# Reading a Carrier Domain Surface, One Mutation at a Time

What does a binder meet when it settles on this target? It meets a mostly greasy patch, built from helix and loop, with acidic residues along one edge. The target is a bacterial carrier domain-containing protein; carrier domains typically hold their cargo on a phosphopantetheine arm attached to a serine. The binder is a 79-residue miniprotein that covers the patch mainly with its first and fourth helices. Every structure and every binding outcome below comes from a structure prediction model, and none has been measured.

Target sequence: MEQPLILEIIQDTFDSLQRVGLLENRVITDDNTILLGAGSPLDSIGFVTFITELEDRVVSQGDAPDFALVLSEIHDFNADAKHLTTGTLAKYIGHATGKTETPE

Starting binder sequence: SRRAELISILLEYLKKVENQNDKEKKETFEKLLDELLEEGLINEKKKEILQKKLAEMAKAGGPNWDIYFIMSVIEIARQ

Folding the sequences together gives this model.
């Protein structure tokens, strides 16, 4: 799955959380938005909702029907990263969905 | 759907533990696992795996271990 589409799906998920009241303000997706812990716009309920809805949206694209967000795999893939961010998450999704569909 | 039912229960428990210390969170998540078994969302083998993970994660602690445990429940229930 291509990075521009992944970032679009991430933005749609943030917008969905705002519409239902889990976010007070619109969160604009860039590579540096912290998702978990200090500096994150998401509390624990917001984070779990974001991850589970994001998973559903990625699966709904149809390119990787067995795709699942596994937090330990995200951490292992991004082991050098200081924080879980929209950027590190987008890279993981690209890897996990590209791995399933390689070679083209 | 069973996934939506599972997530709804997990979010309810995340709210319950919001102001709890690590010992209290462990006790609350033990009750979570009992409820998931009762609802048929996990079986006995999955409950045993998750009880072991809960004990290990609560003992180790660390930032956001409660969220990491909840994500582990989602993963294991899926199997």

Which residues face each other? On the target, the helical residues S44, I45, F47, V48, I51 and T52 form the middle of the site. E55 and D56 supply negative charge, and L36, G37, A68, L69, V70 and L71 lie along another side.

On the binder's first helix, I7, L11, L14 and K15 pack against the middle, while R3 reaches T52, E55 and D56. On the fourth helix, I67, Y68, I70, M71 and E75 make mostly packing contacts, and R78 forms a salt bridge with E55. From the loop before that helix, N64 touches L36. This design is the first incumbent, and each variant is compared with the incumbent of its moment.

## 1. R3H

Is R3H, on the binder's first helix, a favourable change for binding the target? No, unfavourable: predicted binding falls by a large margin, and the incumbent stays as it is.

In the incumbent, the R3 side chain hydrogen-bonds to the backbone of the target's T52 and forms salt bridges with E55 and D56. For H3 the model offers no placement it trusts, so the new contacts cannot be read. A likely reason is charge: histidine is often neutral, while arginine brings a dependable positive charge to two acids.

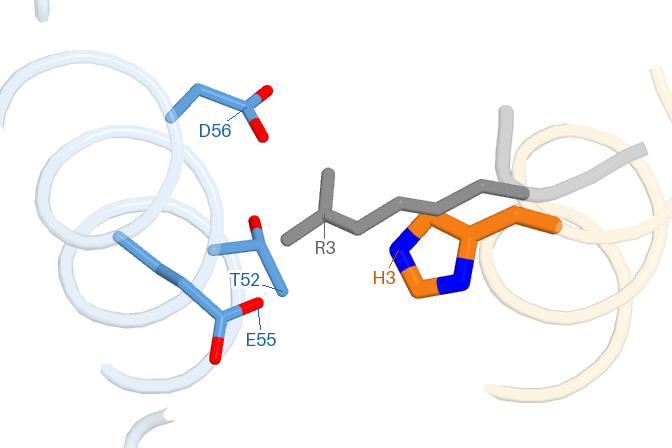
R3H, with the old side chain in gray, the new one in orange, and the target's T52, E55 and D56 in blue. Throughout, dashed lines are the polar contacts of just the one model drawn; the description keeps to bonds found in a majority of the models.

## 2. R2P, Y68V and E75N

Briefly, what do R2P near the binder's start, and Y68V and E75N on its fourth helix, do to binding when made together? They improve it, the model predicts, and all three mutations carry forward into a new incumbent.

Do the contacts tell us why? Not really. Position 2 has no steady target contact before or after. Y68 packs on the target's L36, L71 and H75 and hydrogen-bonds to H75, whereas V68 only grazes L71. E75 packs on V70, and N75 touches it lightly. The visible contacts shrink while the prediction improves, and because the mutations arrive together, none can claim the credit.

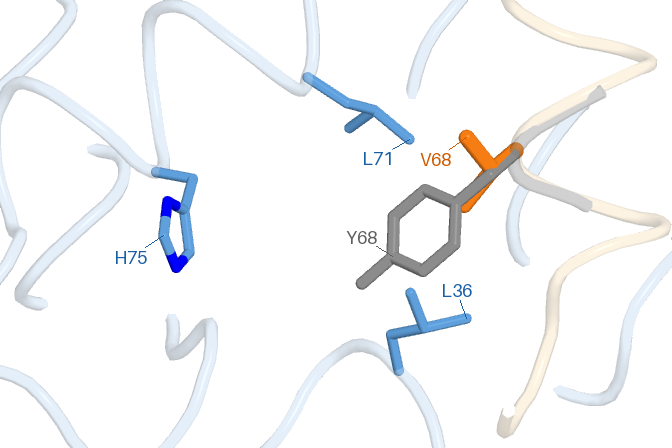
Y68V, shown with the target's L36, L71 and H75.

## 3. I67L, I70S and R78Y

True or false: I67L, I70S and R78Y, all on the fourth helix, would together cost the binder some of its binding to the target? True; the predicted loss is large, and the incumbent is kept.

Before the change, I67 packs on the target's L36, S44 and F47, I70 packs on V48, and R78 forms a salt bridge with E55. Afterwards the model cannot place any of the three new side chains with confidence. Losing the positive charge opposite E55 is one plausible cause, but this variant alone cannot separate it from the other two mutations.

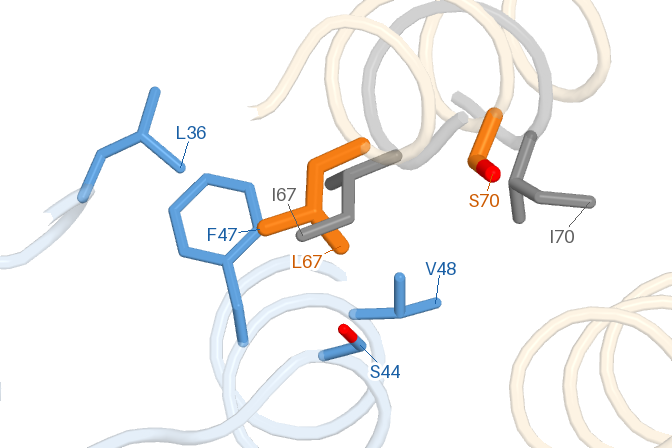
I67L and I70S, shown with the target's L36, S44, F47 and V48.

## 4. G62E

Could G62E, in the loop before the fourth helix, be a favourable change for binding the target? Yes, favourable: binding is predicted to improve, and E62 joins the incumbent.

What does E62 touch? Nothing on the target, at least not steadily, and the same is true of G62. The mutation is made alone, so the predicted gain belongs to it, but the contacts do not explain it.

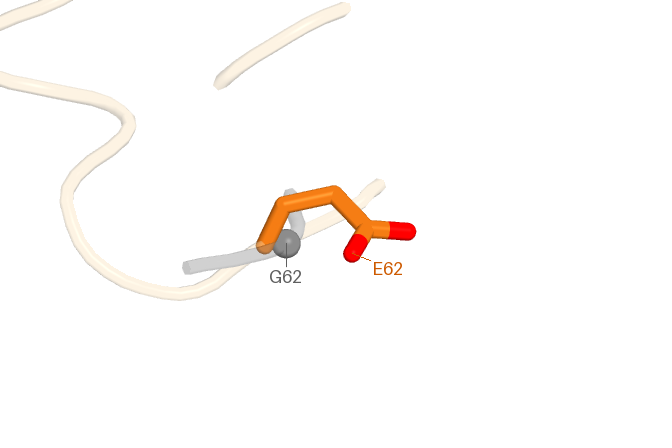
G62E, where no target residue is close enough to be drawn.

## 5. I7V, I74N and N75S

Briefly, what happens to binding with I7V on the first helix and I74N and N75S on the fourth? The combination impairs it, with a large predicted loss, and the incumbent does not change.

V7 still packs on the target's T52, as I7 does. I74 only brushes V48 and T52, while N74 gains a hydrogen bond to E55. N75 lightly touches L69 and V70, and S75 keeps only the V70 touch. Elsewhere, L14 picks up I45, but R3 loses its hydrogen bond to the T52 backbone and its salt bridge with E55. Perhaps the new polar contact does not repay that lost charge pairing. Which mutation is responsible remains open.

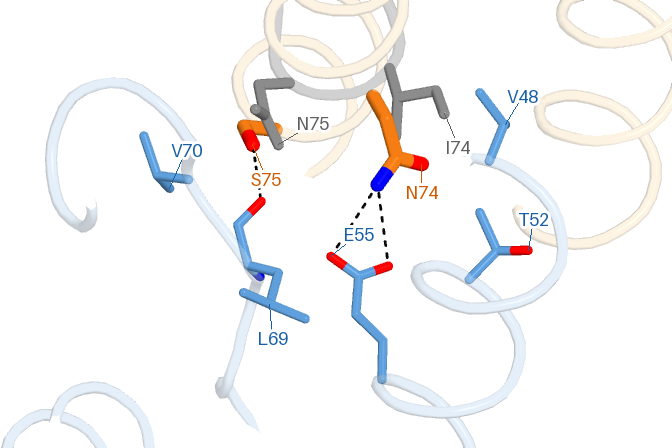
I74N and N75S, shown with the target's V48, T52, E55, L69 and V70.

## 6. L11F

True or false: L11F, in the middle of the first helix, would cost the binder some of its binding to the target? True, and by a large margin in the prediction; the incumbent keeps L11.

The puzzle is that F11 still packs on the target's I45 and V48, just as L11 does. Look at the neighbours instead: I7 no longer packs on T52, and both L14 and I70 lose V48. The likely inference is size, with the bulkier ring disturbing the packing around it.

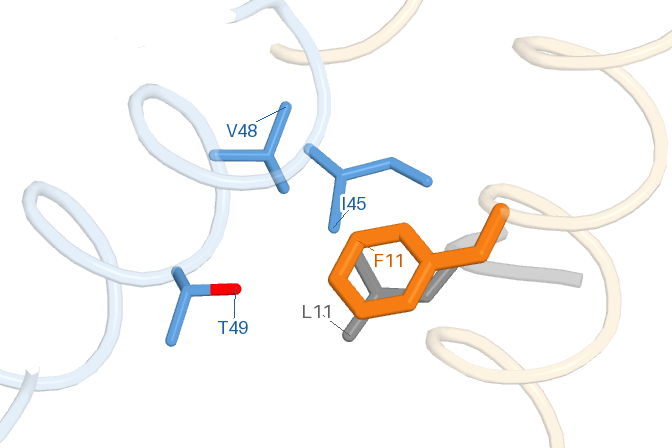
L11F, shown with the target's I45, V48 and T49.

## 7. R78Y

Is R78Y, near the end of the fourth helix, a favourable change for binding when made alone? No, unfavourable: the predicted loss is large, and R78 stays in the incumbent.

R78 forms a salt bridge with the target's E55, while Y78 finds no steady contact at all. Tyrosine is normally neutral, so it probably cannot replace that charge pairing. This also sheds light on variant 3, since R78Y by itself is enough for a large predicted loss. It does not clear the two mutations that accompany it there.

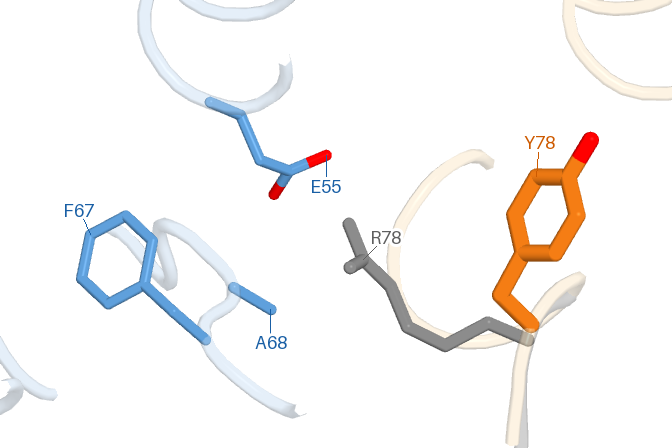
R78Y, shown with the target's E55, F67 and A68.

## 8. I67T

Briefly, what does I67T, on the fourth helix, do to binding? It improves it, according to the prediction, and T67 becomes part of the incumbent.

Does the smaller side chain give up its partners? No: T67 packs on the target's L36, S44 and F47, exactly as I67 does. Around it, L14 now also packs on I45, V68 packs more firmly on L71, and N75 does the same on V70. A reasonable inference is that threonine, being small and partly polar, suits a spot where a serine sits among greasy residues.

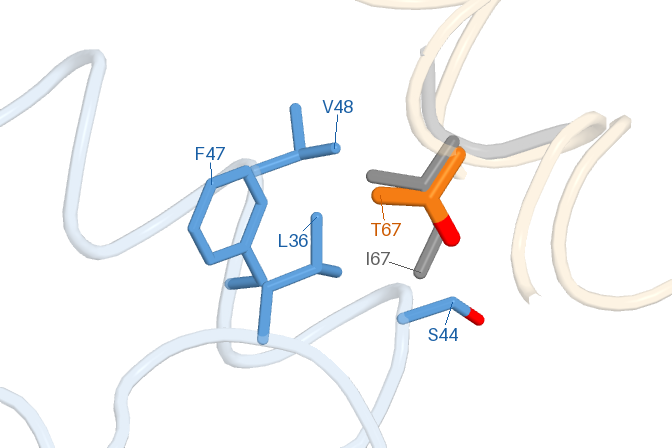
I67T, shown with the target's L36, S44, F47 and V48.

## 9. L11Y

True or false: L11Y, on the first helix, would cost the binder some of its binding to the target? True; the model predicts a large loss, and the incumbent holds.

Y11 keeps the packing on the target's I45 and V48 and even adds a hydrogen bond to T49. Yet I7 loses T52 and I70 loses V48, much as in the phenylalanine variant. Again the bulk of an aromatic ring is the likely problem, and the extra hydrogen bond does not appear to make up for it.

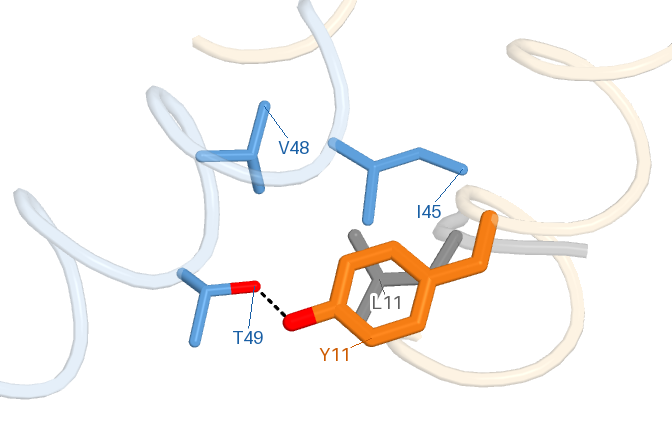
L11Y, shown with the target's I45, V48 and T49.

## 10. L11Y, N64D and N75S

Would L11Y be a favourable change if it came with N64D in the loop and N75S on the fourth helix? No, unfavourable: predicted binding is again far weaker, and the incumbent remains.

Here Y11 packs on the target's I45 but no longer on V48. D64 keeps N64's contact with L36 and adds a hydrogen bond from its side chain to the backbone of G37. S75 still packs on V70, and T67 gains a hydrogen bond to S44. So there are new polar contacts and still a large loss. The oversized ring at position 11 is a sufficient suspect, since L11Y alone does as much harm; N64D and N75S cannot be judged from this.

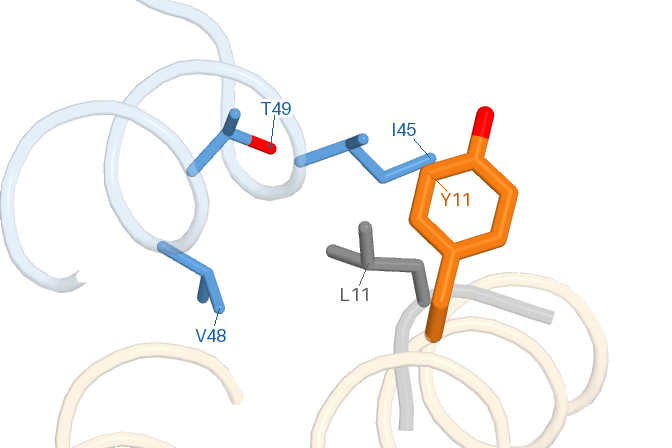
L11Y, made alongside N64D and N75S, shown with the target's I45, V48 and T49.

## 11. L14E

Briefly, what does L14E, on the first helix, do to binding? It impairs it, with a large predicted loss, so L14 stays in the incumbent.

L14 packs on the target's S44, I45 and V48. The model gives E14 no position it is sure of, so its contacts remain unknown. Still, a negatively charged side chain is a poor match for greasy I45 and V48, and that is the probable reason.

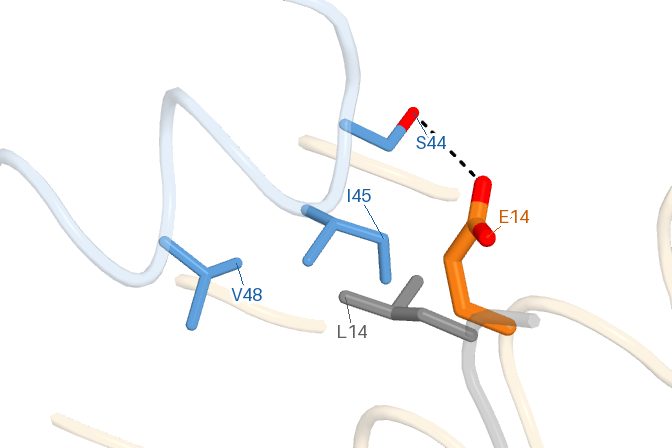
L14E, shown with the target's S44, I45 and V48.

## 12. L14G

True or false: L14G would cost the binder some of its binding to the target? True; binding is predicted to drop far, and the incumbent is unchanged.

G14 makes no steady contact where L14 packs on the target's S44, I45 and V48. T67 gains a hydrogen bond to S44, but R3 loses its hydrogen bond to the T52 backbone, and the binder's E18 now lies near D43, a residue of like charge. The simplest inference is that glycine has no side chain with which to fill the space leucine leaves.

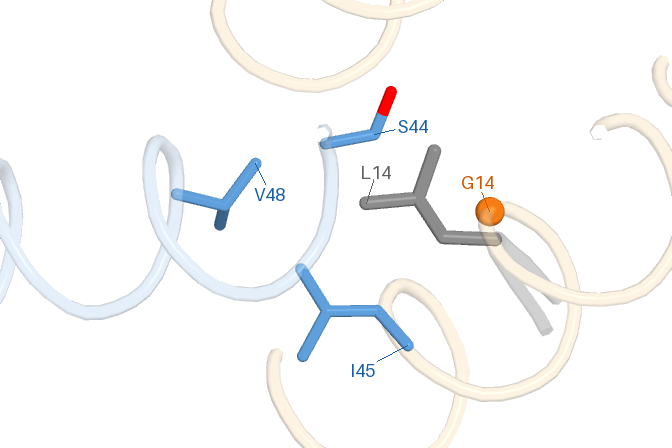
L14G, shown with the target's S44, I45 and V48.

## 13. K15F, V68L and R78Y

Is it favourable for binding to combine K15F on the first helix with V68L and R78Y on the fourth? No, unfavourable: the predicted loss is large, and the incumbent survives intact.

In the incumbent, K15 packs on the target's I45, V68 packs on L71, and R78 pairs with E55. None of the three replacements is placed with confidence. The missing charge at position 78 could account for the result, because R78Y alone is already very costly. That leaves K15F and V68L without a verdict of their own.

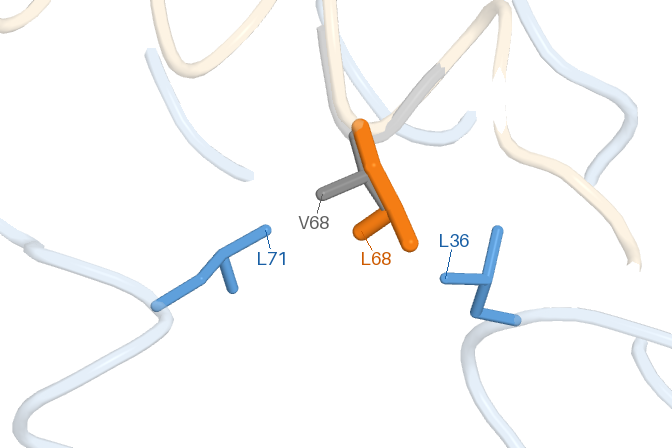
V68L, made alongside K15F and R78Y, shown with the target's L36 and L71.

## 14. I70V

Briefly, what does I70V, on the fourth helix, do to binding? It has essentially no effect in the prediction, and the incumbent keeps I70.

The binder's V70 packs on the target's V48, as I70 does. Valine is slightly smaller but just as greasy, which probably explains why so little changes.

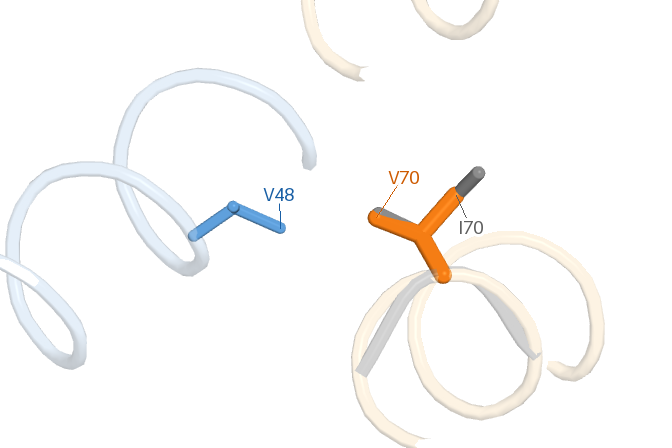
I70V, shown with the target's V48.

## 15. R3F

True or false: R3F, on the first helix, would cost the binder some of its binding to the target? True; the predicted loss is large, and R3 stays.

F3 merely skims the target's T52. The hydrogen bond to the T52 backbone and the salt bridges with E55 and D56 are gone, and so are the I7 contact with T52 and the I70 contact with V48. As with histidine, the likely fault is the loss of a dependable positive charge beside two acids.

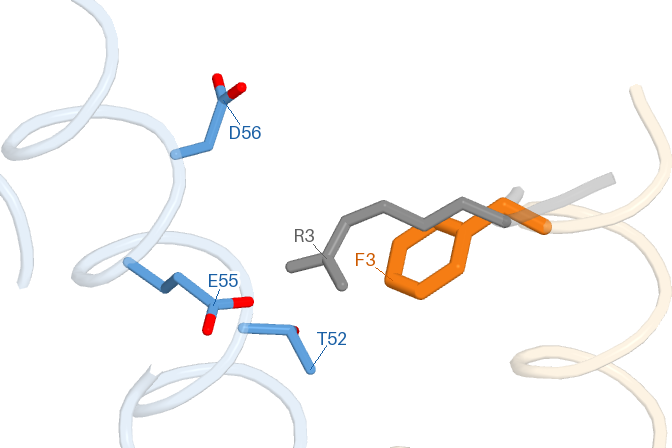
R3F, shown with the target's T52, E55 and D56.

## 16. K15Q

Is K15Q, on the first helix, a favourable change for binding the target? Neutral, neither favourable nor harmful: the prediction barely moves, and the incumbent keeps K15.

K15 packs on the target's I45, and Q15 touches it only lightly. Why so little consequence? K15 has no acidic partner among its contacts, so its charge probably matters little here.

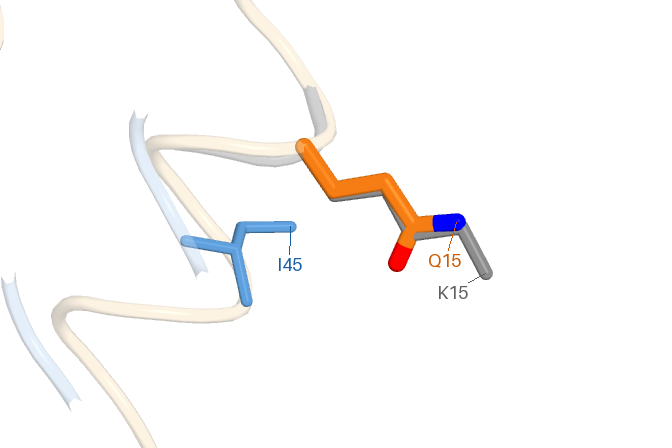
K15Q, shown with the target's I45.

## 17. R78D

Briefly, what does R78D, near the end of the fourth helix, do to binding? It impairs it: the predicted loss is plain, though smaller than with R78Y, and the incumbent stands.

The salt bridge with the target's E55 gives way to two negative charges close together, and repulsion is the natural inference. N75 gains a hydrogen bond to the backbone of L69, while R3 loses its own to the backbone of T52. Why aspartate should do less harm than tyrosine, the contacts do not say.

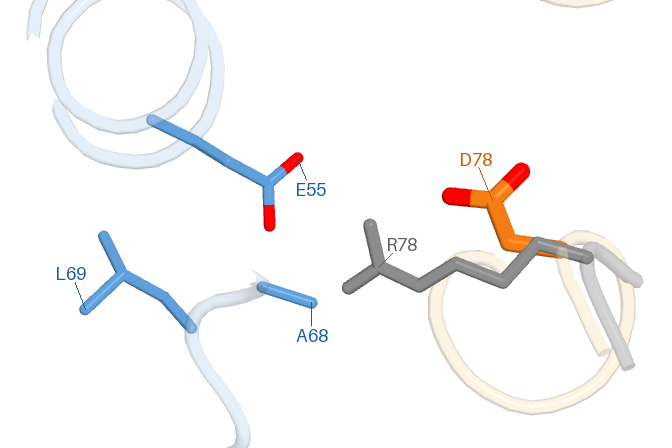
R78D, shown with the target's E55, A68 and L69.

## 18. L14I, T67I and R78M

True or false: L14I on the first helix, with T67I and R78M on the fourth, would cost the binder some of its binding to the target? True; a plain loss is predicted, and the incumbent is retained.

I14 keeps L14's packing on the target's S44, I45 and V48, and I67 keeps T67's on L36, S44 and F47. M78, however, makes no steady contact, while N75 gains a hydrogen bond to the L69 backbone. The lost charge pairing with E55 is the clearest deficit, although returning to isoleucine at position 67 may contribute too. The combination does not separate them.

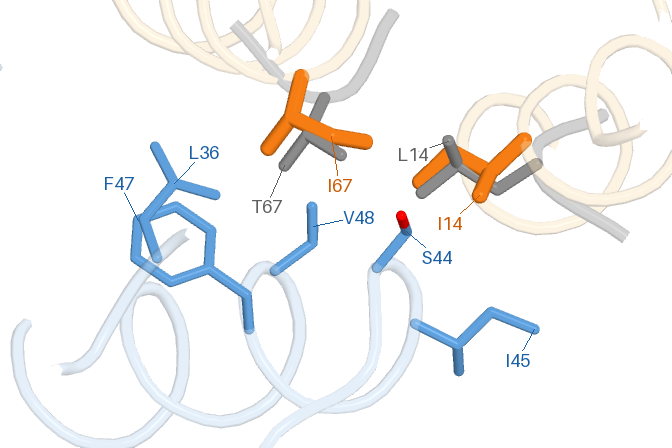
T67I and L14I, shown with the target's L36, S44, I45, F47 and V48.

## 19. V68M

Is V68M, on the fourth helix, a favourable change for binding the target? No, unfavourable: predicted binding is plainly weaker, and the incumbent keeps V68.

M68 still packs on the target's L71, as V68 does, so the contacts do not explain the loss. Methionine is longer and more flexible than valine, and that may make it a poorer fit, but this is only a guess.

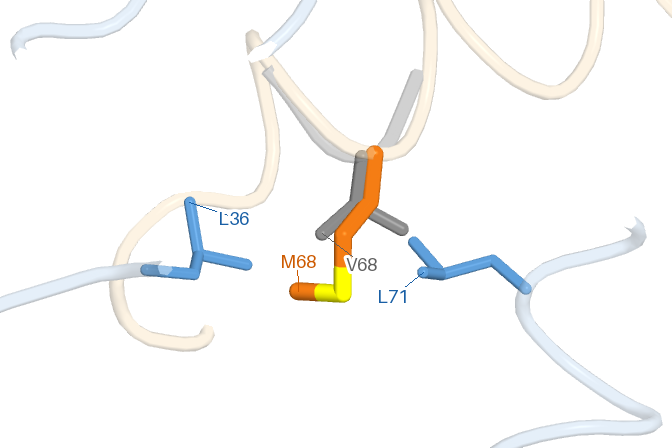
V68M, shown with the target's L36 and L71.

## The design that stands

Which design is best overall? It is the incumbent set by variant 8, carrying R2P, Y68V, E75N, G62E and I67T. Its binding is predicted to be far better than that of the starting design, and its modelled interface is confident.

Final binder sequence: SPRAELISILLEYLKKVENQNDKEKKETFEKLLDELLEEGLINEKKKEILQKKLAEMAKAGEPNWDTVFIMSVINIARQ

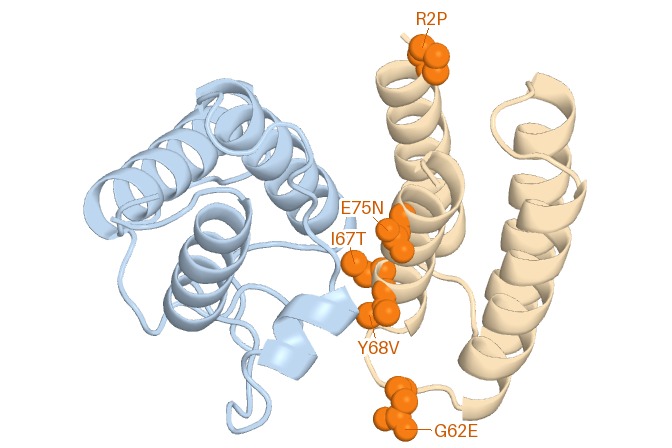
The whole final complex, with the target in pale blue, the binder in pale orange, and the side chains that differ from the start as orange spheres.

## What this target wants from a binder

What should a designer take away? First, the predictions favor positive charge opposite the target's acids. R3 answers E55 and D56, and both neutral or weakly charged replacements tried there are very costly. R78 answers E55, and both tyrosine and aspartate lose binding when tried alone; methionine appears only in a losing combination.

Second, they favor greasy side chains of the right size against I45 and V48. L11 should not become a phenylalanine or tyrosine, even when the ring keeps its contacts. L14 should not become charged or vanish into glycine; isoleucine keeps its contacts but is never tested alone. At position 70, isoleucine and valine serve equally well. M71 packs on F47, V48, I51 and L71, but it is never varied, so its importance is presumed.

Third, they favor modest side chains on part of the fourth helix. Threonine beats isoleucine at position 67, beside L36, S44 and F47. Valine beats methionine at position 68, beside L71, while the cases of tyrosine and leucine there are blurred by accompanying mutations.

Finally, some positions are forgiving or unexplained. K15 can become glutamine at no predicted cost. G62E helps without touching the target, and the separate shares of R2P, Y68V and E75N are unknown. Added hydrogen bonds deserve caution as well: several losing variants gain one, so a new polar contact is no substitute for the charge pairs and well-fitted packing that the predictions reward.